Researcher: The target is a VirG-like protein from Gammaproteobacteria. What site does our 69-residue minibinder face?

Target: MRKIFRIALMAATLAGFTGMAQAVEVETAPEPTQDPIVQQLKLNNDQIAKIKALHKQLEADVFKIPTDSVKNGSLINVIQSGKWDEKAVREQLAAFSHIEEQARYYRMKYYFDVSQILTPEQRAEVRSQFAQAMSR

Starting binder: ERRRYLFPTPESVIEIYEEMKELRGEEDVENMPFPELARLFVEVAKEYYDPEELFFAFALFVIYLAMRQ

Predicted starting complex, target first:
């Protein structure tokens, strides 16, 4: 079994709640020679500090999303009872959808805030490199 | 194997990077030139992100690489 399946499952269940504590440090850096993206996105210390603070803010915002609307086991109880309780089902599906919307909101806000820390030239370089990666 | 969708987050792009290392070997990926690394990221990420969100994921991945310097 490919481990990407496990990664995808974990990310889907934990999309806004636990992945924020993961360490991002890697001891081996990419070769910093003539690669234009490395040179263009050589973030300065001020940018790095601001992005790290935004990441901590994202972690905090997602952690604070209320989840008390989710009633553990309520959907499985519908299945086990053999009685289709439409109201209970719709209420729990709405609760999950609302939690996911809030998490998506904070992730989009994080991306926007990070993009405003980058220079227009840095942003343009990311777009250029994405287009190249997609075309090859 | 795959019918799952991820959302672009700092955490999910790191998980894609870990899969890239499992597919191609950690040393090879860590020393891979960026144009090739970018293609590998896109190839792996396509199985998990909506096409509309793939750019977000790519941008977060590039920022991750830049920040670890």

Modeller: A mostly helical surface, largely hydrophobic with some charged residues. All structures and outcomes here are computed, not measured. I mark target residues as such; the rest, including all mutations, are the binder's.

Researcher: Does Leu54→Pro + Ala66→Leu make a better binder than the start?

Modeller: No, a far poorer one is predicted. Leu54 lies against target Phe130 and Met134, and Ala66 against target Leu43. The variant has no reliable pose; proline may disrupt their helix, or leucine may crowd the interface.

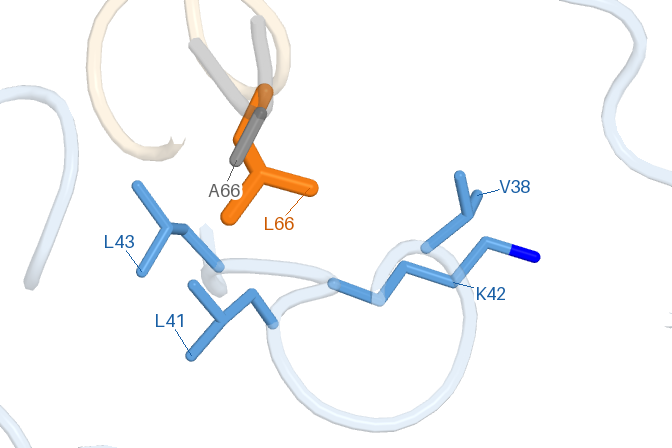
Ala66→Leu is overlaid on the earlier pose near target Leu41 and Leu43, with the old side chain gray, the new orange and target residues blue. Here and below, any dashes link polar atoms that lie close in one sampled model; the text goes by what most predictions agree on, which may be fewer bonds.

Researcher: Is Pro8→Glu + Leu54→Phe an upgrade?

Modeller: No, a large predicted downgrade. Pro8 originally just grazes target Arg107, and the variant cannot be placed confidently. Losing proline may loosen the loop, or phenylalanine may fit badly beside target Phe130.

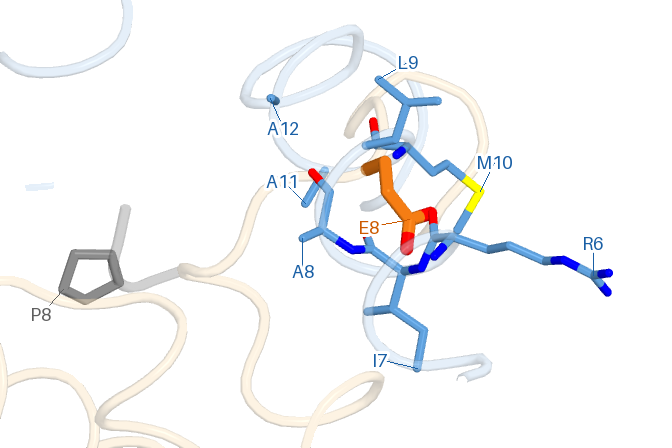
Pro8→Glu is overlaid on the earlier pose, with target Arg6 through Ala12.

Researcher: Would Phe7→Ile + Phe34→Ile raise or lower binding?

Modeller: Lower it sharply, by prediction. Phe7 rests on target Glu100, Arg104 and Arg107, and Phe34 on target Asp35, Ile37 and Gln129. Isoleucine offers less surface, but without a dependable pose that explanation is tentative.

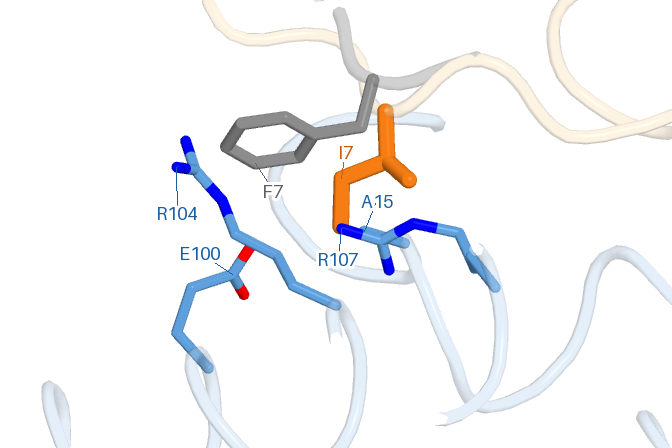
Phe7→Ile is overlaid on the earlier pose, with target Glu100, Arg104 and Arg107.

Researcher: Can I order Tyr5→Phe + Asp28→Val without losing binding?

Modeller: Yes, predicted binding improves greatly, making this the running best. Position 5 trades a glancing contact with target Ala12 for one with target Arg104; position 28 has no steady contact either way. The pose shifts, Phe7 reaches target Met108, and Leu60 moves from target Tyr110 to Tyr111. Both mutations remove polar groups, and the benefit is probably indirect.

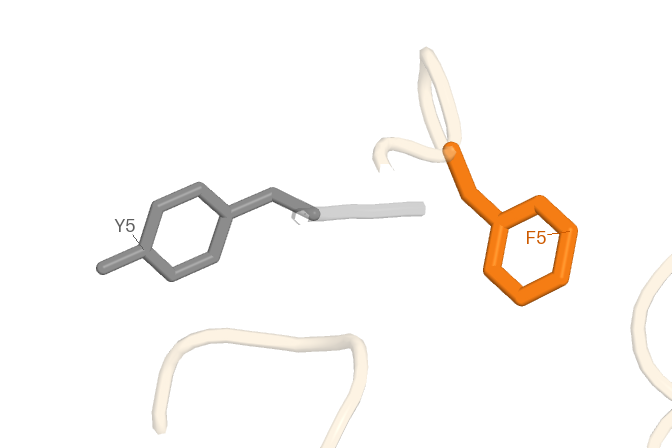
Tyr5→Phe is shown on the new pose, with no target residue close enough to draw.

Researcher: Good or bad for binding: Arg39→Glu + Met67→Ile?

Modeller: Very bad, in the prediction. Glu39 turns a like-charge pairing with target Arg136 into a salt bridge. However, Ile67 loses methionine's contacts with target Leu43 and Ile48, and Glu53 loses its bridge to target Arg104. Such losses may outweigh the better charge match.

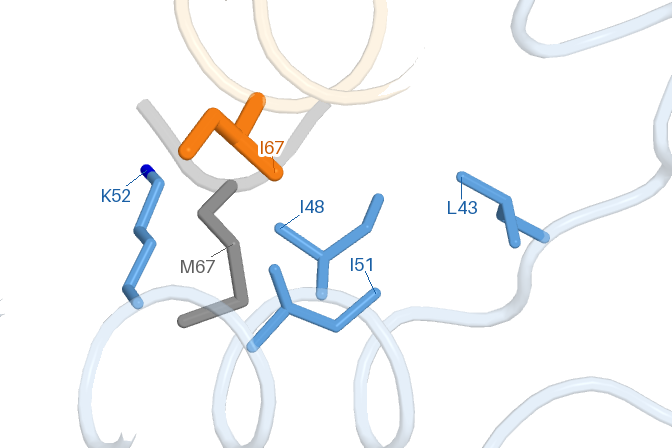
Met67→Ile is shown with target Leu43, Ile48, Ile51 and Lys52.

Researcher: Is Arg24→Glu + Pro35→Ser deleterious?

Modeller: No, it is predicted to be neutral, so the running best stays. Neither position holds a steady target contact before or after, which may explain the tolerance.

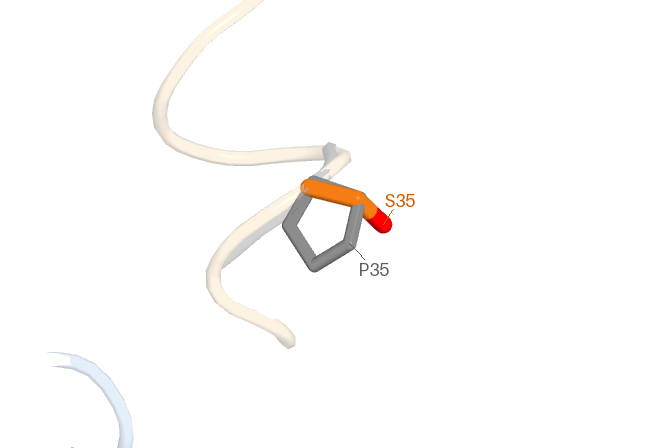
Pro35→Ser is shown on the new pose, with no target residue close enough to draw.

Researcher: Does Phe5→His + Val42→Lys beat the running best?

Modeller: No, it is modelled as a much poorer binder. His5 loses the light touch on target Arg104. Lys42 hydrogen-bonds to the backbone of target Ala133 but gives up valine's contact with target Phe130, while Lys46 leaves target Met134. A long, charged side chain may suit this nonpolar patch poorly.

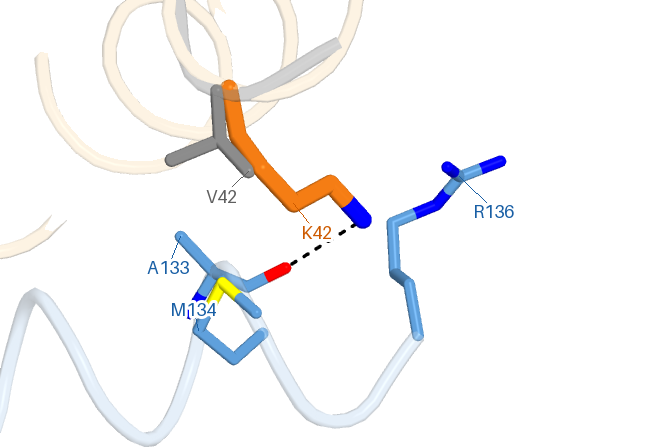
Val42→Lys is shown on the new pose, with target Ala133, Met134 and Arg136.

Researcher: Is Arg24→Leu + Phe34→Val an upgrade?

Modeller: More of a predicted sidegrade, and it is not kept. Position 24 still lacks steady contact. Val34 keeps target Ile37 and trades target Asp35 and Gln129 for target Pro36, so a ring here seems dispensable.

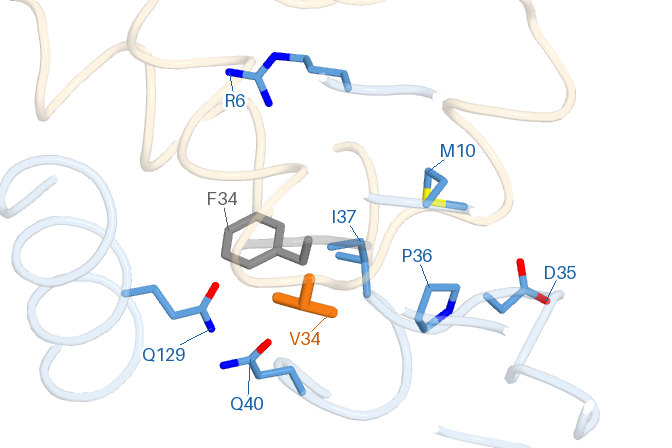
Phe34→Val is shown with target Asp35, Pro36, Ile37 and Gln129.

Researcher: Would Glu1→Gln + Ala59→Leu raise or lower binding?

Modeller: Raise it greatly, by prediction, so both join the running best. Position 1 has no steady contact in either form. Ala59 touches target Tyr111, whereas Leu59 reaches target Ser115 and Val126. In the shifted pose, Pro8 gains packing and a backbone hydrogen bond with target Tyr111, though some other contacts lapse. Leucine plausibly fills space that alanine leaves empty, but neither mutation appears alone.

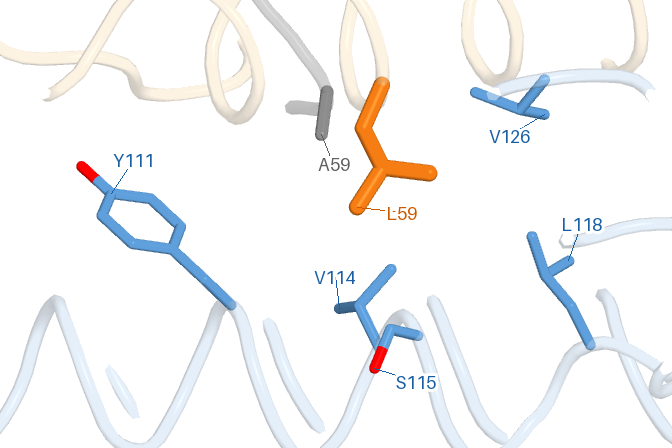
Ala59→Leu is shown with target Tyr111, Val114, Ser115, Leu118 and Val126.

Researcher: Can I order Ser12→Glu + Arg39→Lys without losing binding?

Modeller: No, binding is expected to drop. Glu12 gains a salt bridge to target Arg6, but Lys39 loses arginine's packing against target Arg136, and Leu59 leaves target Ser115. Lysine preserves the charge, yet may not replace arginine's broad, flat end.

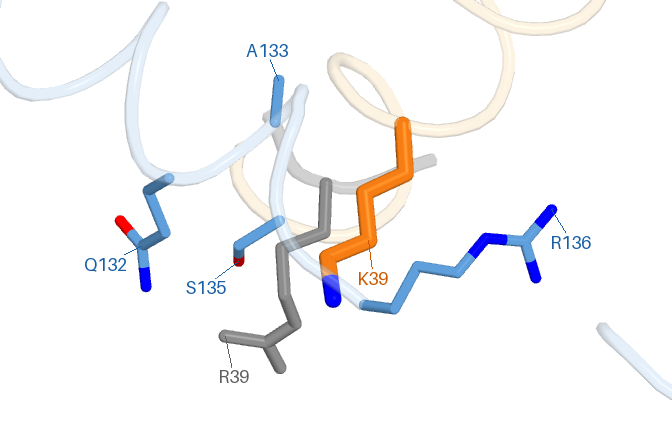
Arg39→Lys is shown with target Ala133 and Arg136.

Researcher: Good or bad: Leu23→Glu + Leu60→Gln?

Modeller: Bad for predicted binding. Position 23 makes no lasting contact. Leu60 sits against target Tyr110 and Tyr111; glutamine keeps the latter and hydrogen-bonds to the former. That bond may not repay the cost of taking an amide out of water.

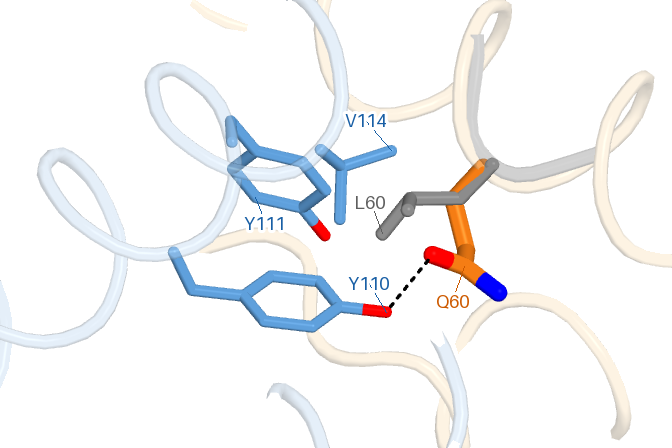
Leu60→Gln is shown with target Tyr110, Tyr111 and Val114.

Researcher: Is Arg2→Asn + Pro33→Leu deleterious?

Modeller: Yes, severely in the prediction, and the binder adopts a different pose. Pro33 only brushes target Asp35, while Arg2 and both replacements lack steady contacts. These contacts don't explain the loss.

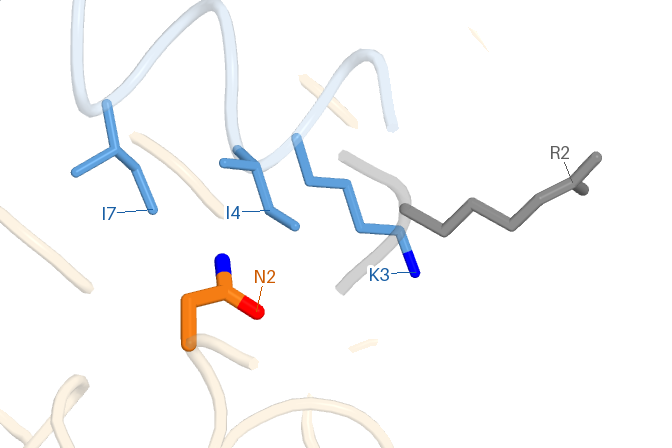
Arg2→Asn is shown on the new pose, with target Lys3, Ile4 and Ile7.

Researcher: Is the Pro8→Phe + Gln69→Lys design a better binder?

Modeller: No, it is computed to be far poorer. Phe8 lies against target Arg107, giving up proline's packing and backbone hydrogen bond with target Tyr111. Lys69 only skims target Val38, where glutamine packs. Proline's rigidity may help position its loop, though either mutation could be responsible.

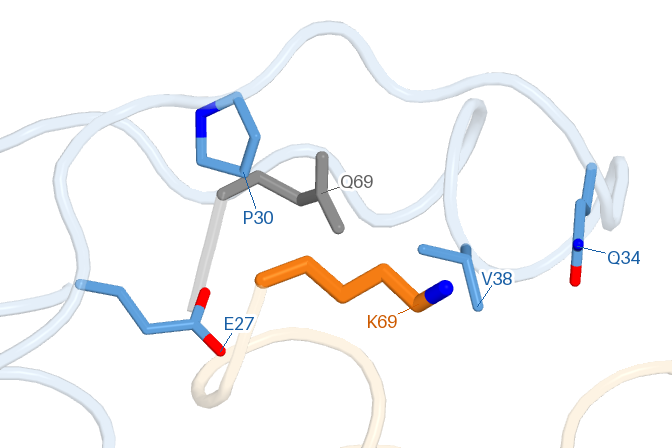
Gln69→Lys is shown with target Gln34 and Val38.

Researcher: Is Phe7→Leu + Val42→Tyr an upgrade?

Modeller: No, a predicted downgrade. Leu7 retains target Arg107, and Tyr42 adds target Ala133. But Arg39 loses that alanine, and Lys46 and Leu54 both lose target Met134, suggesting that the bulky tyrosine displaces its neighbours.

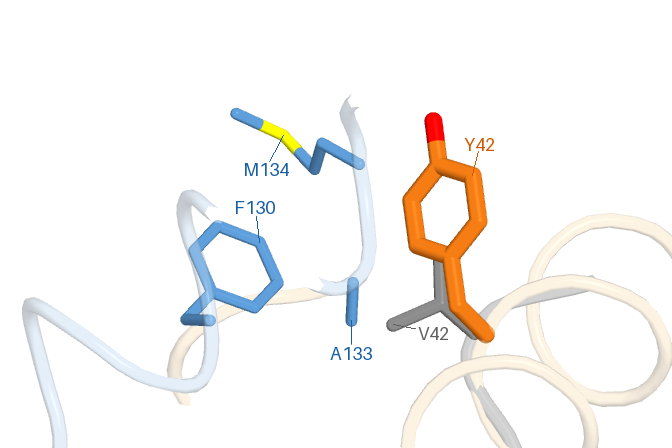
Val42→Tyr is shown with target Phe130, Ala133 and Met134.

Researcher: Would Leu6→Arg + Val62→Leu raise or lower binding?

Modeller: Lower it a great deal, as modelled. Position 6 has no steady contact either way. Leu62 keeps target Leu41 but swaps target Ile37 for Val126, which Phe58 loses. Phe34's backbone hydrogen bond to target Asp35 also goes. The extra bulk may upset a close fit.

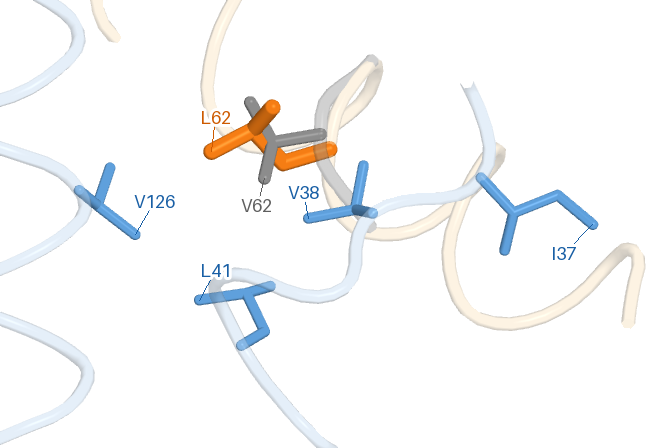
Val62→Leu is shown with target Ile37, Val38, Leu41 and Val126.

Researcher: Can I order Leu60→Ile + Ile63→Val without losing binding?

Modeller: Yes, binding is expected to hold steady, though the running best is unchanged. Ile60 keeps target Tyr110 and Tyr111, and Val63 keeps target Ile51, so similar hydrophobic side chains seem adequate. Leu59 loses target Ser115, suggesting that contact is not essential.

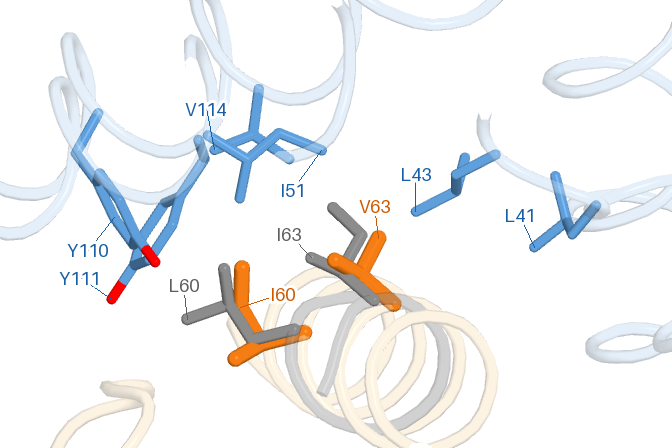
Leu60→Ile + Ile63→Val is shown with target Ile51, Tyr110 and Tyr111.

Researcher: Good or bad: Phe56→Asp + Ala66→Lys?

Modeller: Very bad for predicted binding, with no trustworthy pose. Phe56 covers target Met108 and Tyr111, and Ala66 nestles against target Leu41 and Leu43. Burying charges at these hydrophobic spots is probably costly.

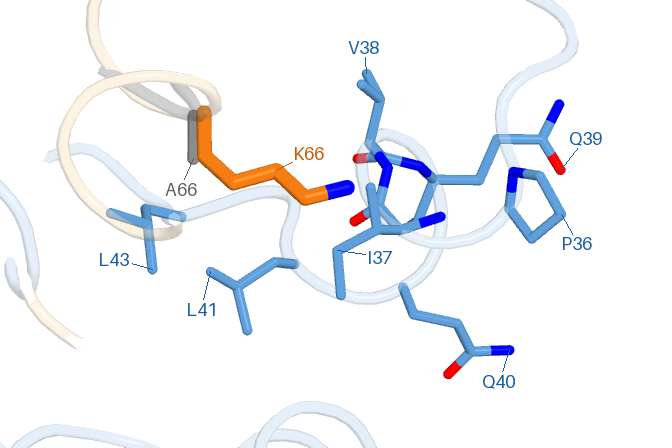
Ala66→Lys is overlaid on the earlier pose, with target Val38, Leu41 and Leu43.

Researcher: Which design is best overall?

Modeller: The one carrying Glu1→Gln + Tyr5→Phe + Asp28→Val + Ala59→Leu. It has a confidently modelled interface and is predicted to bind far better than the start.

Final binder: QRRRFLFPTPESVIEIYEEMKELRGEEVVENMPFPELARLFVEVAKEYYDPEELFFAFLLFVIYLAMRQ

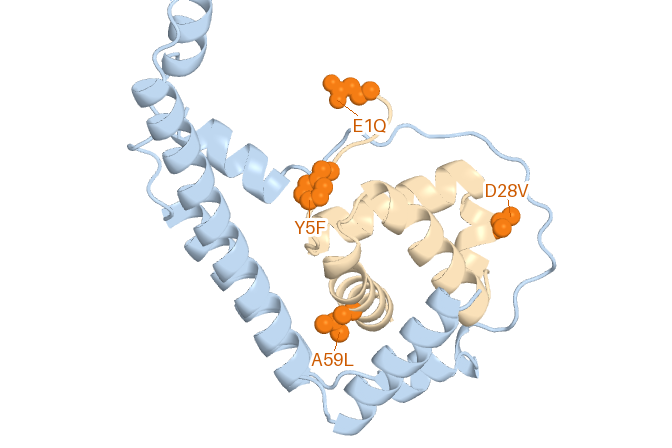
The final complex shows the target pale blue and the binder pale orange, with side chains that differ from the start as orange spheres.

Researcher: What does this target want from a binder?

Modeller: The predictions favor a hydrophobic face on the binder's fourth helix. Leu54, Phe55, Phe58 and Leu59 cover the patch around target Val126, Phe130 and Met134. Phe56 and leucine or isoleucine at 60 meet target Tyr111 and its neighbours. Compact Val62 and Ala66 fit against target Leu41, isoleucine or valine at 63 meets target Ile51, and flexible Met67 reaches target Ile48.

Around that face, they favor Pro8 beside target Tyr111, Phe7 on target Arg107, phenylalanine or valine at 34, arginine at 39 and a small hydrophobic residue at 42. Because the mutations come in pairs, individual preferences remain inferences. The predictions argue against proline within the fourth helix, polar or charged replacements on its hydrophobic face, extra bulk at 42, 62 or 66, and sacrificing packing for a new salt bridge or hydrogen bond.